# Designing a minibinder against a RelE/ParE family toxin

The target is a type II toxin-antitoxin system RelE/ParE family toxin from Gammaproteobacteria.

Target sequence: MKPLAWRQAARRDVADAAVCYVDNADLRTGERFLDAVETALSYLGRHPAAGSPRYSVPLQIDGLRYWPLKGFPYLIFYVERDAHLDVWRVLHAQRDIPAWMG

Starting binder sequence: NKFKEIIKELIQLMESLLAFFNPHSGGDGDDEDDFDIIMSVLKRHLSRRLDPEEAEEIEEEMEERIERLMERLRRRRRRR

Backbone model:
């Protein structure tokens, strides 16, 4: 299972989303969001090719894949490296992905 | 009261975020980057819910609590 390396933007994305859920719902919902992210990344650490490469060519980012969170409208964007998963962004699925990545 | 509950929830969330990002970290720079990110997000959250004077008071208390939490985590890492 590959360890994770978080880009600053991805750390910020997760923190923003979690606080937003606490603010708009409650602490439990924010914690469930973090649990969903952890569960997804644990799975991707074992199965790094599971995510969709749909945005790799349009964004010109070799190896870019995404994985939808269970129970939340967010996508994890990541790249598999030799020794780790490089977590790029965690974005709301209805955002204009090219604008937010580039 | 309401302010105490908001502070309690935010501290719990911040502890969860710090553990989530750095379960193994002994690195000096990563902890401070996470602190800045988390404080930035919390300040934005508070400014949406409270007037500027209320938000500033809570931000100062949150910053102190987060610094104590970060120091506790640094001591734990040094022992291990």
């Amino acid at each position: 299972m590959k360890p994770l390396a978080w880009r600053q933007a991805a750390r910020r994305d997760v923190a923003d989303a979690a606080v937003c859920y606490v603010d708009n719902a409650d602490l439990r919902t924010g914690e469930r969001f973090l649990d969903a992210v952890e569960t997804a990344l644990s799975y991707l650490g074992r199965h790094p090719a599971a995510g969709s490469p749909r945005y790799s060519v349009p964004l010109q980012i070799d190896g870019l894949r995404y994985w939808p969170l269970k129970g939340f409208p967010y996508l994890i964007f990541y790249v598999e490296r030799d020794a780790h998963l490089d977590v790029w962004r965690v974005l709301h699925a209805q955002r204009d992905i090219p604008a937010w990545m580039g | 009261n309401k302010f105490k509950e908001i502070i309690k929830e935010l501290i719990q969330l911040m502890e969860s975020l710090l553990a989530f990002f750095n379960p193994h970290s002994g690195g000096d720079g990563d902890d401070e980057d996470d602190f800045d990110i988390i404080m930035s997000v919390l300040k934005r959250h508070l400014s949406r819910r409270l007037d500027p004077e209320e938000a500033e008071e809570i931000e100062e208390e949150m910053e102190e609590r987060i610094e104590r939490l970060m120091e506790r985590l640094r001591r734990r890492r040094r022992r291990r």

All structures and outcomes described here are computed predictions, and none has been checked by experiment.

## Round 1: Asn22Ser and Arg49Asn

Asn22Ser in the binder's first helix and Arg49Asn in its second leave predicted affinity about the same. Neither the starting design nor the variant can be placed reliably on the target, so there are no contacts to compare. The starting design remains the parent, the sequence on which further substitutions are made.

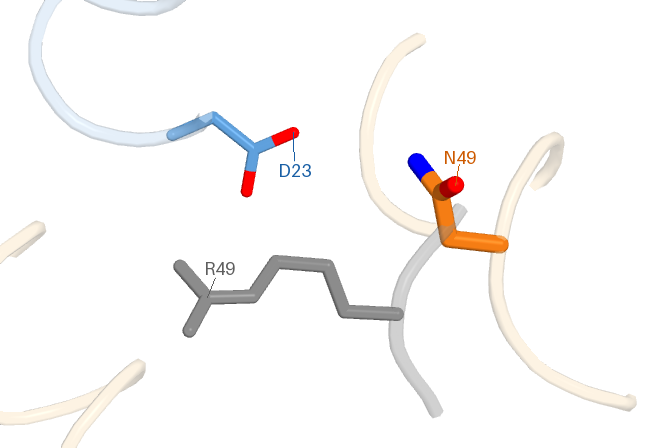
Arg49Asn near target Asp23, with the old side chain in gray, the new one in orange and the target in blue. The close-ups each come from a single predicted structure, whose polar contacts are dashed; only those that persist from model to model count as bonds in the text.

## Round 2: Glu5Arg, Asp33Glu and Arg48Ala

Together, Glu5Arg, Asp33Glu and Arg48Ala are expected to help, and the binder now takes up a defined position. Its Glu33, in the second helix, just grazes target Gln8, while Arg5 and Ala48 make no lasting contact. Glutamate reaches one methylene farther than aspartate, but so light a touch does not explain the gain, and no one substitution can take the credit. All three pass into the new parent.

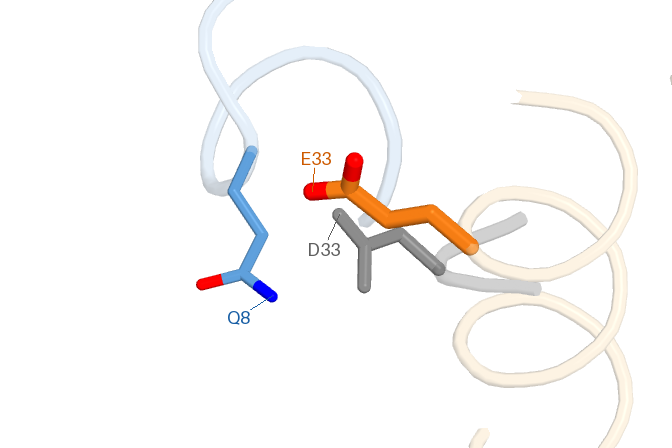
Asp33Glu beside target Gln8.

## Round 3: Lys2Arg

The calculation is indifferent to Lys2Arg. Both side chains are positive, and neither engages the target from the start of the first helix. Binder Ile37 loses its contact with target Gln8 at no evident cost. The parent is unchanged.

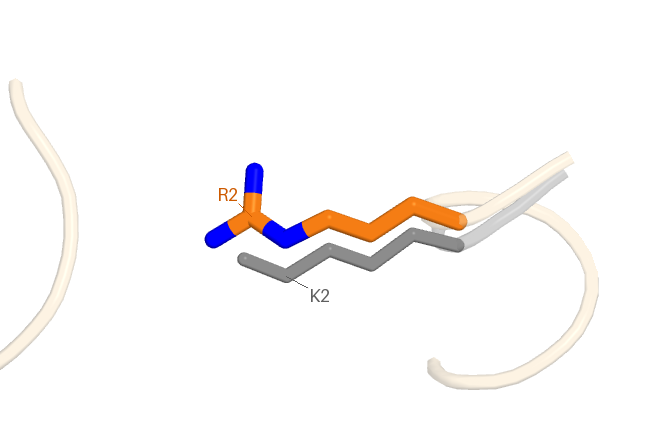
Lys2Arg, with no target residue near enough to draw.

## Round 4: Leu17Ile

Predicted affinity is lower with Leu17Ile. In the parent, Leu17 of the first helix rests against target Ala15 and Leu34, whereas the variant has no dependable binding mode. The two side chains are hydrophobic isomers, so shape is the likely cause: isoleucine branches closer to the backbone and suits a helix somewhat less well. Leu17 stays.

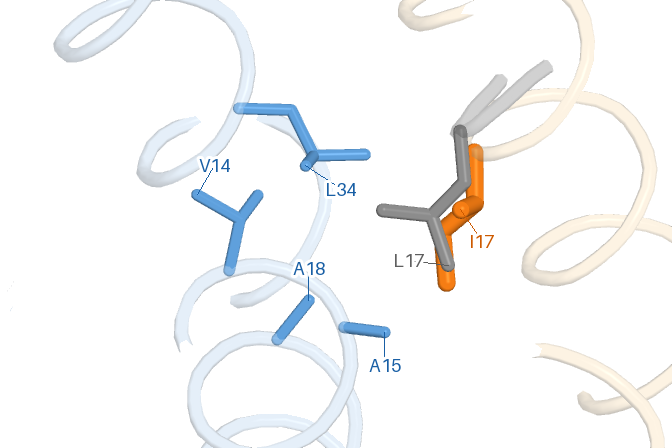
Leu17Ile among target Val14, Ala15, Ala18 and Leu34.

## Round 5: Gln12Gly, Phe20Arg and Arg44Lys

The combination of Gln12Gly, Phe20Arg and Arg44Lys is computed to be unfavorable, and the binder's placement becomes uncertain. In the parent, Gln12 touches target Leu27, Arg44 forms a salt bridge with target Asp16, and Phe20 covers target Trp6, Val14, Leu34, Val37 and Glu38.

A charge on that mostly hydrophobic patch could be costly, as could a flexible glycine within a helix, but the effects cannot be separated. The parent is kept.

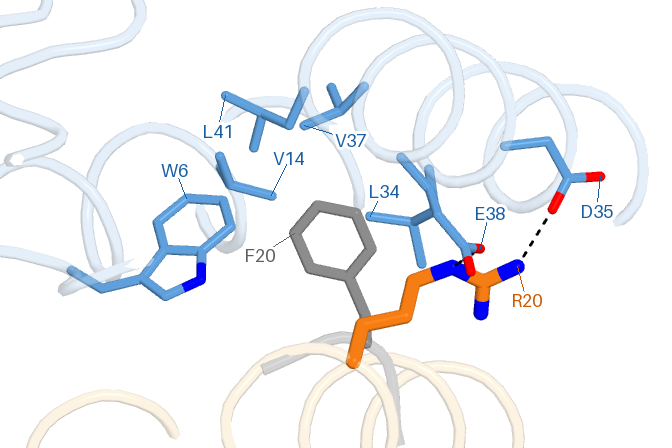
Phe20Arg facing the target patch around Trp6, Val14, Leu34, Val37 and Glu38.

## Round 6: Phe20Val

The Phe20Val variant is expected to be a stronger binder. Of the patch that phenylalanine covers, valine touches only target Trp6 and Leu34, but binder Leu17 now also reaches target Val14. The smaller side chain may let the first helix settle more snugly, so a residue that touches more of the target is not necessarily the better fit. Val20 is carried forward.

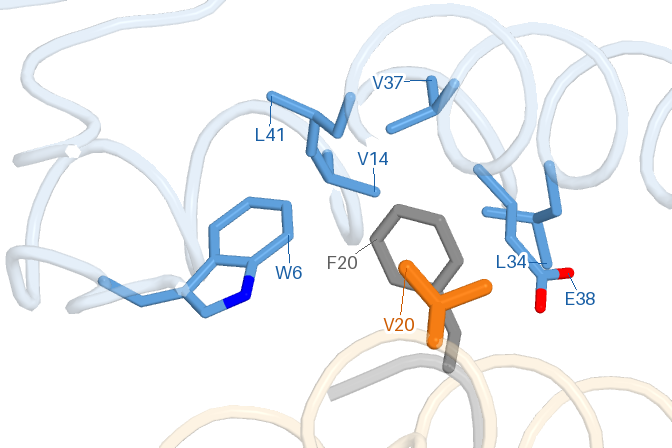
Phe20Val with target Trp6, Val14, Leu34, Val37, Glu38 and Leu41.

## Round 7: Leu13Ile, Phe21Tyr and Arg49Ala

Making Leu13Ile, Phe21Tyr and Arg49Ala at once is expected to hurt. Binder position 13 keeps target Val22 but trades Ala18 and Val19 for Leu27, Gly30, Glu31 and Leu34. Binder Tyr21 stays against target Trp6 and Arg11, adding hydrogen bonds that involve backbone atoms, but leaves target Val14. Ala49 gives up the salt bridge to target Asp23. The lost charge pair or the rearranged packing may outweigh the new bonds, and the parent stands.

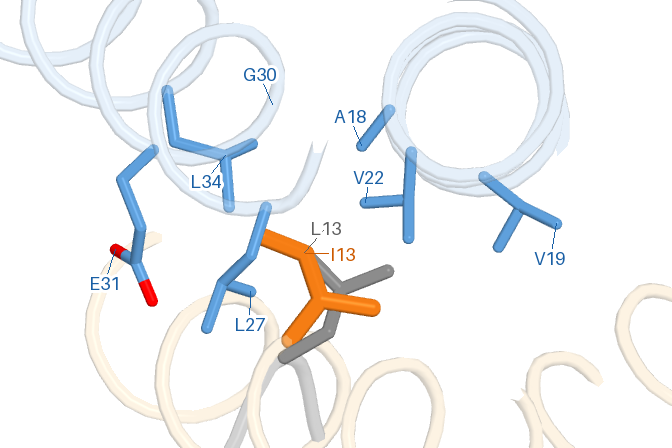
Leu13Ile amid target Ala18, Val19, Val22, Leu27, Gly30, Glu31 and Leu34.

## Round 8: Glu9Phe and Leu17Met

Glu9Phe with Leu17Met is disfavored by the calculation. Binder Phe9 lies against target Leu27, as the glutamate does. Met17 retains target Ala15 and Leu34 but loses Val14, and binder Gln12 comes away from target Leu27. This fits a preference for leucine's shape at position 17, although Phe9 may share the blame. Neither substitution is kept.

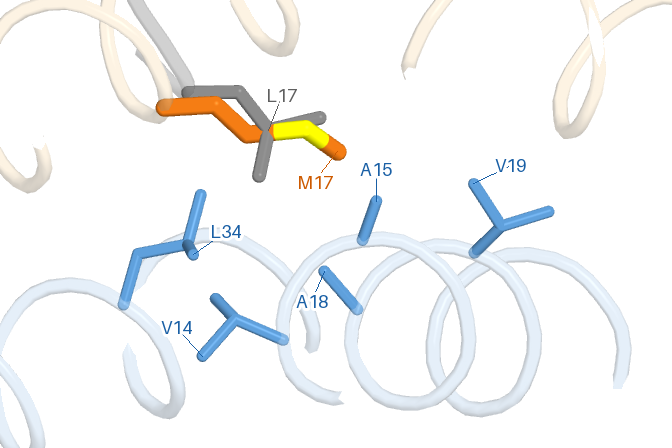
Leu17Met with target Val14, Ala15, Ala18, Val19 and Leu34.

## Round 9: Glu9Asp

Glu9Asp makes little difference to predicted affinity. The shorter acid still meets target Leu27, and binder Leu13 picks up a contact with target Gly30. Either length of acidic side chain seems acceptable here, and the parent retains Glu9.

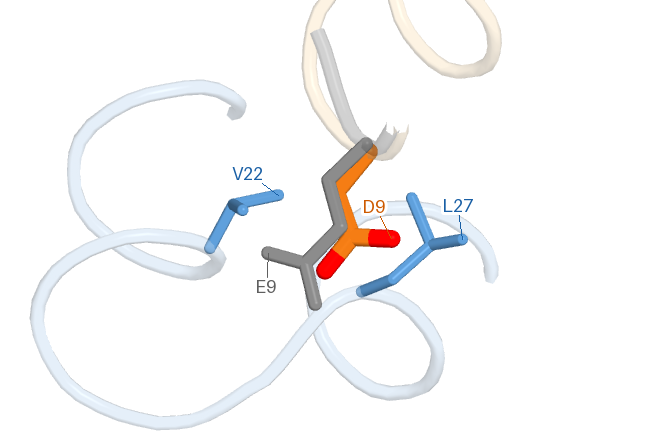
Glu9Asp near target Val22 and Leu27.

## Round 10: Leu17Pro, Asp34Met and Arg49Ser

Predicted affinity is far lower with Leu17Pro, Asp34Met and Arg49Ser, and no reliable bound arrangement remains. Proline lacks the amide hydrogen that a helix needs, and here it replaces the leucine lying on target Val14, Ala15 and Leu34. The other substitutions remove the charges that pair binder Asp34 with target Arg11 and binder Arg49 with target Asp23. Any of these could contribute, and all are discarded.

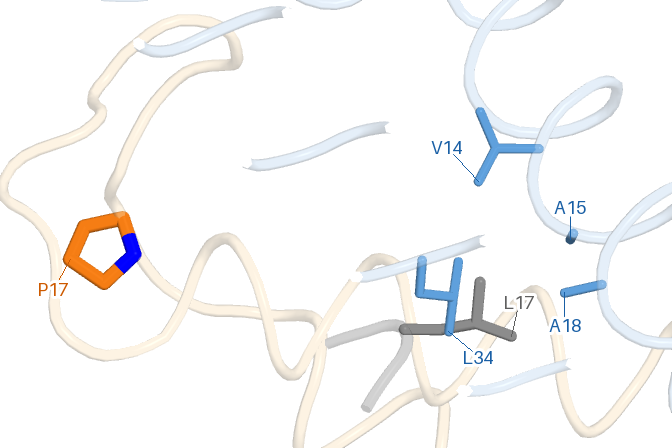
Leu17Pro overlaid on the parent's pose, with target Val14, Ala15, Ala18 and Leu34.

## Round 11: Pro23Ala

Pro23Ala, in the loop between the binder's helices, is favored by the calculation. Proline makes no steady contact, and alanine only brushes target Leu4 and Glu38. The larger change is next door, where binder His24 now lies against target Met1 and Leu4 and forms a backbone-to-backbone hydrogen bond with Leu4. Removing proline's ring probably frees the loop to meet this target strand. Ala23 joins the parent.

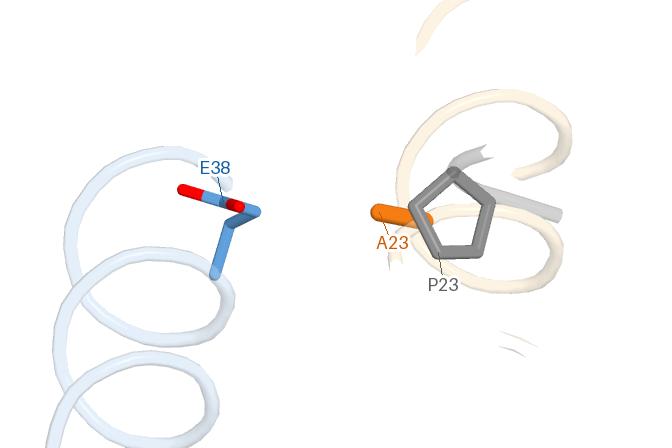
Pro23Ala beside target Glu38.

## Round 12: Ile37Val and His45Phe

Ile37Val and His45Phe, both in the second helix, are computed to be favorable. Binder position 37 withdraws from target Gln8 and Arg12, keeping Arg11. Position 45 exchanges target Val19, Cys20 and Asp23, including a hydrogen bond to the aspartate, for hydrophobic contact with Val22.

Elsewhere, binder Glu33 gains a backbone hydrogen bond to target Gln8, and binder Arg44 settles on target Val19. Packing is lost between binder Leu13 and target Ala18 and Val19, and between binder Asp34 and target Arg11. These mixed changes point to no single cause. Both substitutions are carried forward.

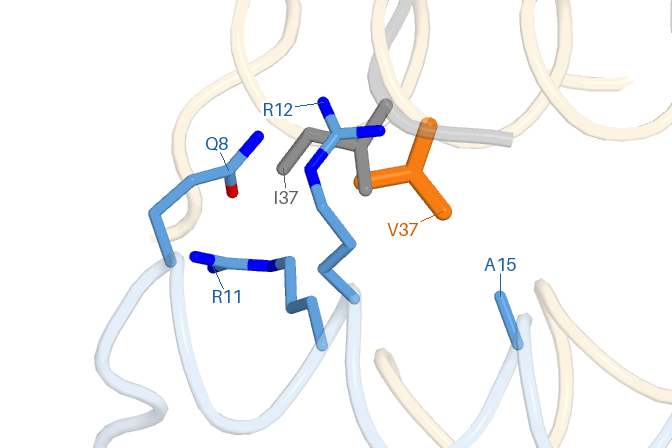
Ile37Val with target Gln8, Arg11, Arg12 and Ala15.

## Round 13: Val20Leu, His24Leu and Val37Trp

With Val20Leu, His24Leu and Val37Trp, the design is expected to be a much weaker binder. Leu24 preserves the histidine's contacts. Leu20 keeps target Trp6 but moves from target Leu34 to Val37 and Glu38, while binder Trp37 touches target Ala15 as well as Arg11.

Meanwhile, binder Phe21 loses its backbone hydrogen bond to target Trp6, and binder Glu33 loses both its bond to target Gln8 and its salt bridge with Arg11. Extra bulk at positions 20 and 37 may push these partners apart. The parent is retained.

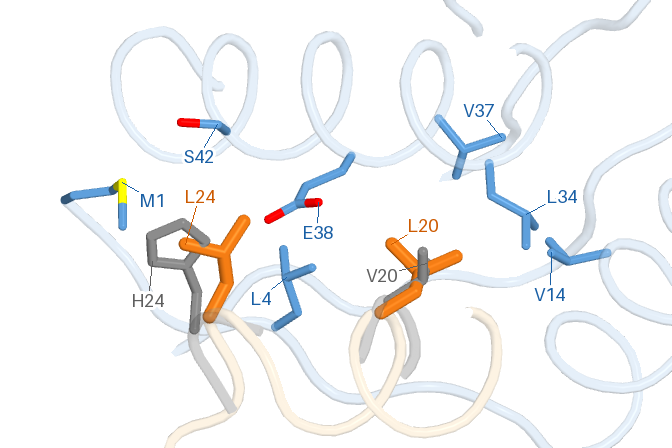
His24Leu and Val20Leu with target Met1, Leu4, Val14, Leu34, Val37, Glu38 and Ser42.

## Round 14: Ser16Arg, Ala19Ser and Ser25Thr

Predicted affinity is higher after Ser16Arg, Ala19Ser and Ser25Thr. Where binder Ser16 has a hydrogen bond to target Glu31, arginine lies along target Leu34 and forms salt bridges with Asp35 and Glu38. Its hydrocarbon stem and charged tip suit a hydrophobic spot bordered by acids.

Binder Ser19 and Thr25 only skim the target, and Phe45 loses target Val22. Arg16 is a plausible source of the gain, but it is not tested alone. All three enter the parent.

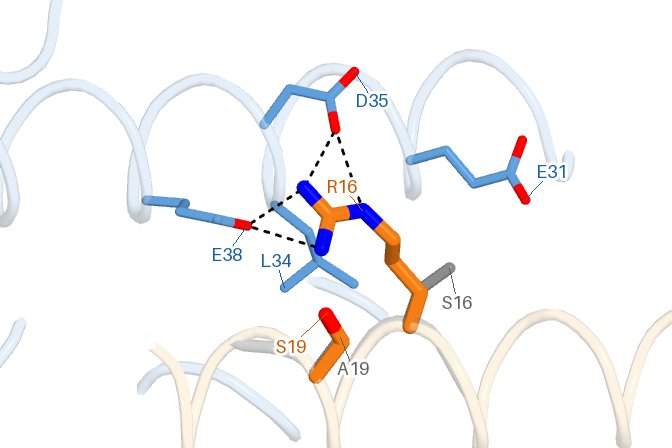
Ser16Arg and Ala19Ser facing target Glu31, Leu34, Asp35 and Glu38.

## Round 15: Thr25Lys, Glu33Thr and Arg44Tyr

The calculation strongly disfavors Thr25Lys, Glu33Thr and Arg44Tyr as a set. Lys25 brings a positive charge close to target Arg11. Thr33 still touches target Gln8 and Arg11, but without the hydrogen bond or salt bridge. Tyr44 stays on target Val19 and swaps the salt bridge with target Asp16 for a hydrogen bond to Asp23.

Binder Arg16 also leaves target Leu34, and Phe21 loses its bond to target Trp6. A new salt bridge from binder Asp30 to target Arg11 does not make up the difference. Poorer charge matching is a likely contributor, and the parent stays.

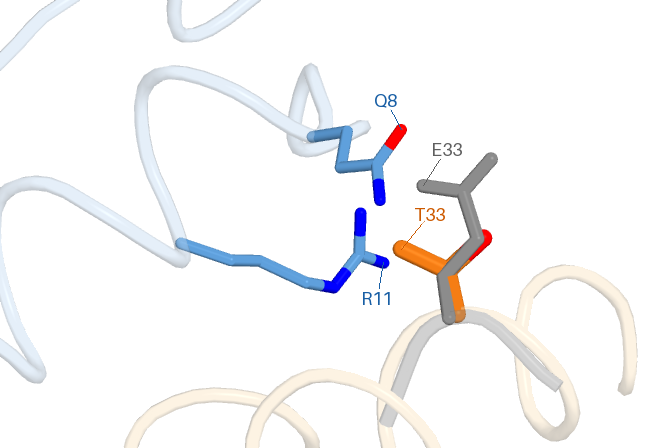
Glu33Thr next to target Gln8 and Arg11.

## Round 16: Glu9Phe, Gln12Asn and Glu33Met

Glu9Phe, Gln12Asn and Glu33Met are together expected to hurt a great deal. Phe9 reaches target Val22 in addition to Leu27, while the shorter Asn12 loses Leu27. Met33 keeps the packing against target Gln8 and Arg11 but neither polar interaction.

Binder Phe21 again loses its bond to target Trp6, and binder Arg44 leaves target Val19 and sits near the like-charged target Arg12. Packing alone seems a poor replacement for glutamate at position 33, though that substitution is not isolated. None is adopted.

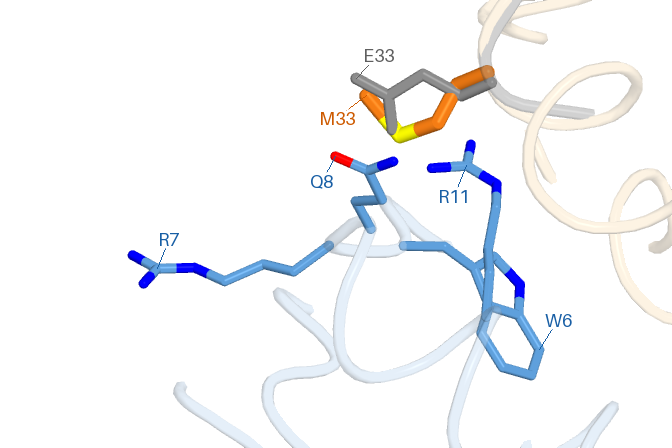
Glu33Met with target Trp6, Arg7, Gln8 and Arg11.

## Round 17: Ala23Val

Ala23Val is computed to be unfavorable. The parent's alanine rests on target Glu38. Valine adds target Leu4, but binder His24 loses its own packing against that residue, which suggests that the branched side chain crowds its neighbor. Ala23 remains.

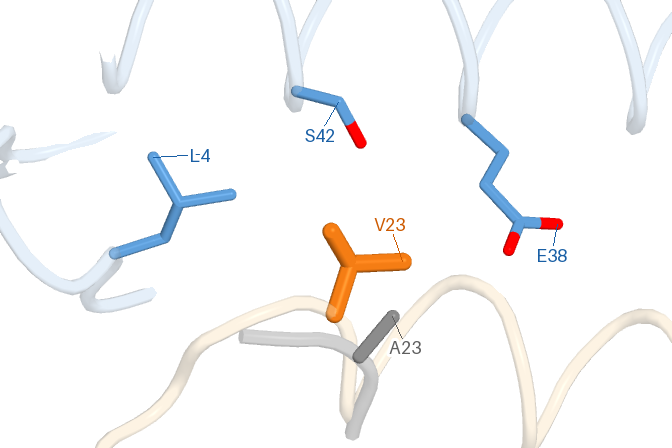
Ala23Val near target Leu4, Glu38 and Ser42.

## Round 18: Gln12Arg

Gln12Arg is computed to be roughly neutral. Arginine keeps the contact with target Leu27 and adds a salt bridge to target Glu31. The new pair may only repay the cost of shedding water and ordering a long side chain. The parent keeps Gln12.

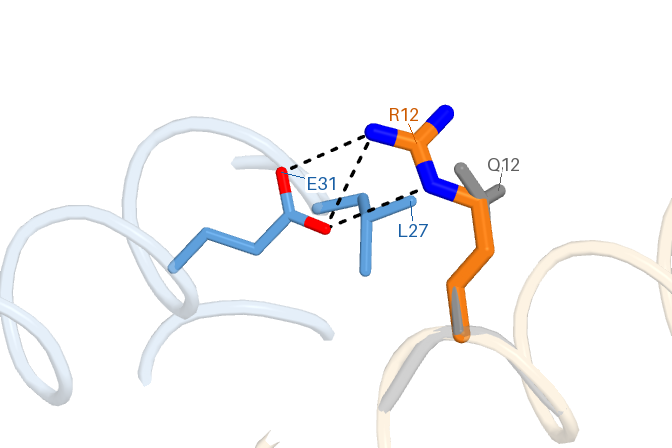
Gln12Arg beside target Leu27 and Glu31.

## Round 19: Thr25Ile

Predicted affinity is essentially unchanged by Thr25Ile. Either side chain makes only glancing contact with target Pro3, Leu4 and Trp6, so added hydrophobicity probably has little surface to work on. The parent is left as it is.

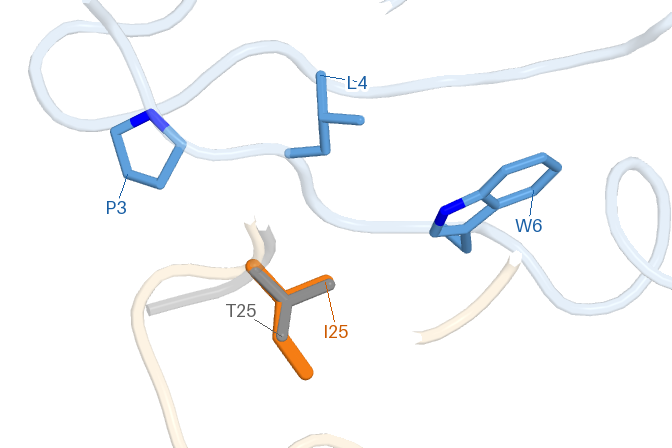
Thr25Ile near target Pro3, Leu4 and Trp6.

## What the predictions favor against this target

The best design is the parent formed in round 14. It has a confidently modelled interface and is expected to be a far stronger binder than the starting design. It carries Glu5Arg, Ser16Arg, Ala19Ser, Phe20Val, Pro23Ala, Ser25Thr, Asp33Glu, Ile37Val, His45Phe and Arg48Ala.

Final binder sequence: NKFKRIIKELIQLMERLLSVFNAHTGGDGDDEEDFDVIMSVLKRFLSARLDPEEAEEIEEEMEERIERLMERLRRRRRRR

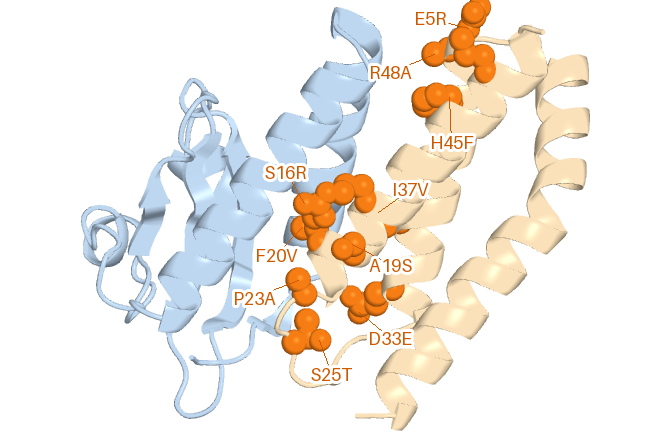
The final complex, with the target in pale blue, the binder in pale orange and the side chains that differ from the start as orange spheres.

On the binder's first helix, the predictions favor hydrophobic side chains of well-matched shape: Leu13 on target Val22, Leu17 on target Ala15 and Leu34, Val20 on target Trp6 and Leu34, and Phe21 on target Trp6, Arg11 and Val14. Single substitutions support leucine over isoleucine at 17 and valine over phenylalanine at 20. Beside this core, a long positive side chain at 16 reaches target Asp35 and Glu38.

In the loop, alanine is favored at 23 over proline or valine, apparently because it lets binder His24 lie against target Leu4.

On the second helix, the favored design matches the target's charges. Binder Glu33 and Asp34 pair with target Arg11, binder Arg44 with target Asp16, and binder Arg49 with target Asp23. Compact valines at binder positions 37 and 41 rest on target Arg11 and Val19, respectively.

Binder positions 2, 9, 12 and 25 tolerate the single substitutions tried, without predicted gain. Combined substitutions give less certain lessons, but they argue against proline or glycine within the first helix, charge at 20, added bulk at 20 and 37, and positive charge near target Arg11. The predictions also favor preserving the backbone hydrogen bond from binder Phe21 to target Trp6 and the polar links from binder Glu33 to target Gln8 and Arg11, whose joint loss repeatedly accompanies a large fall in predicted affinity.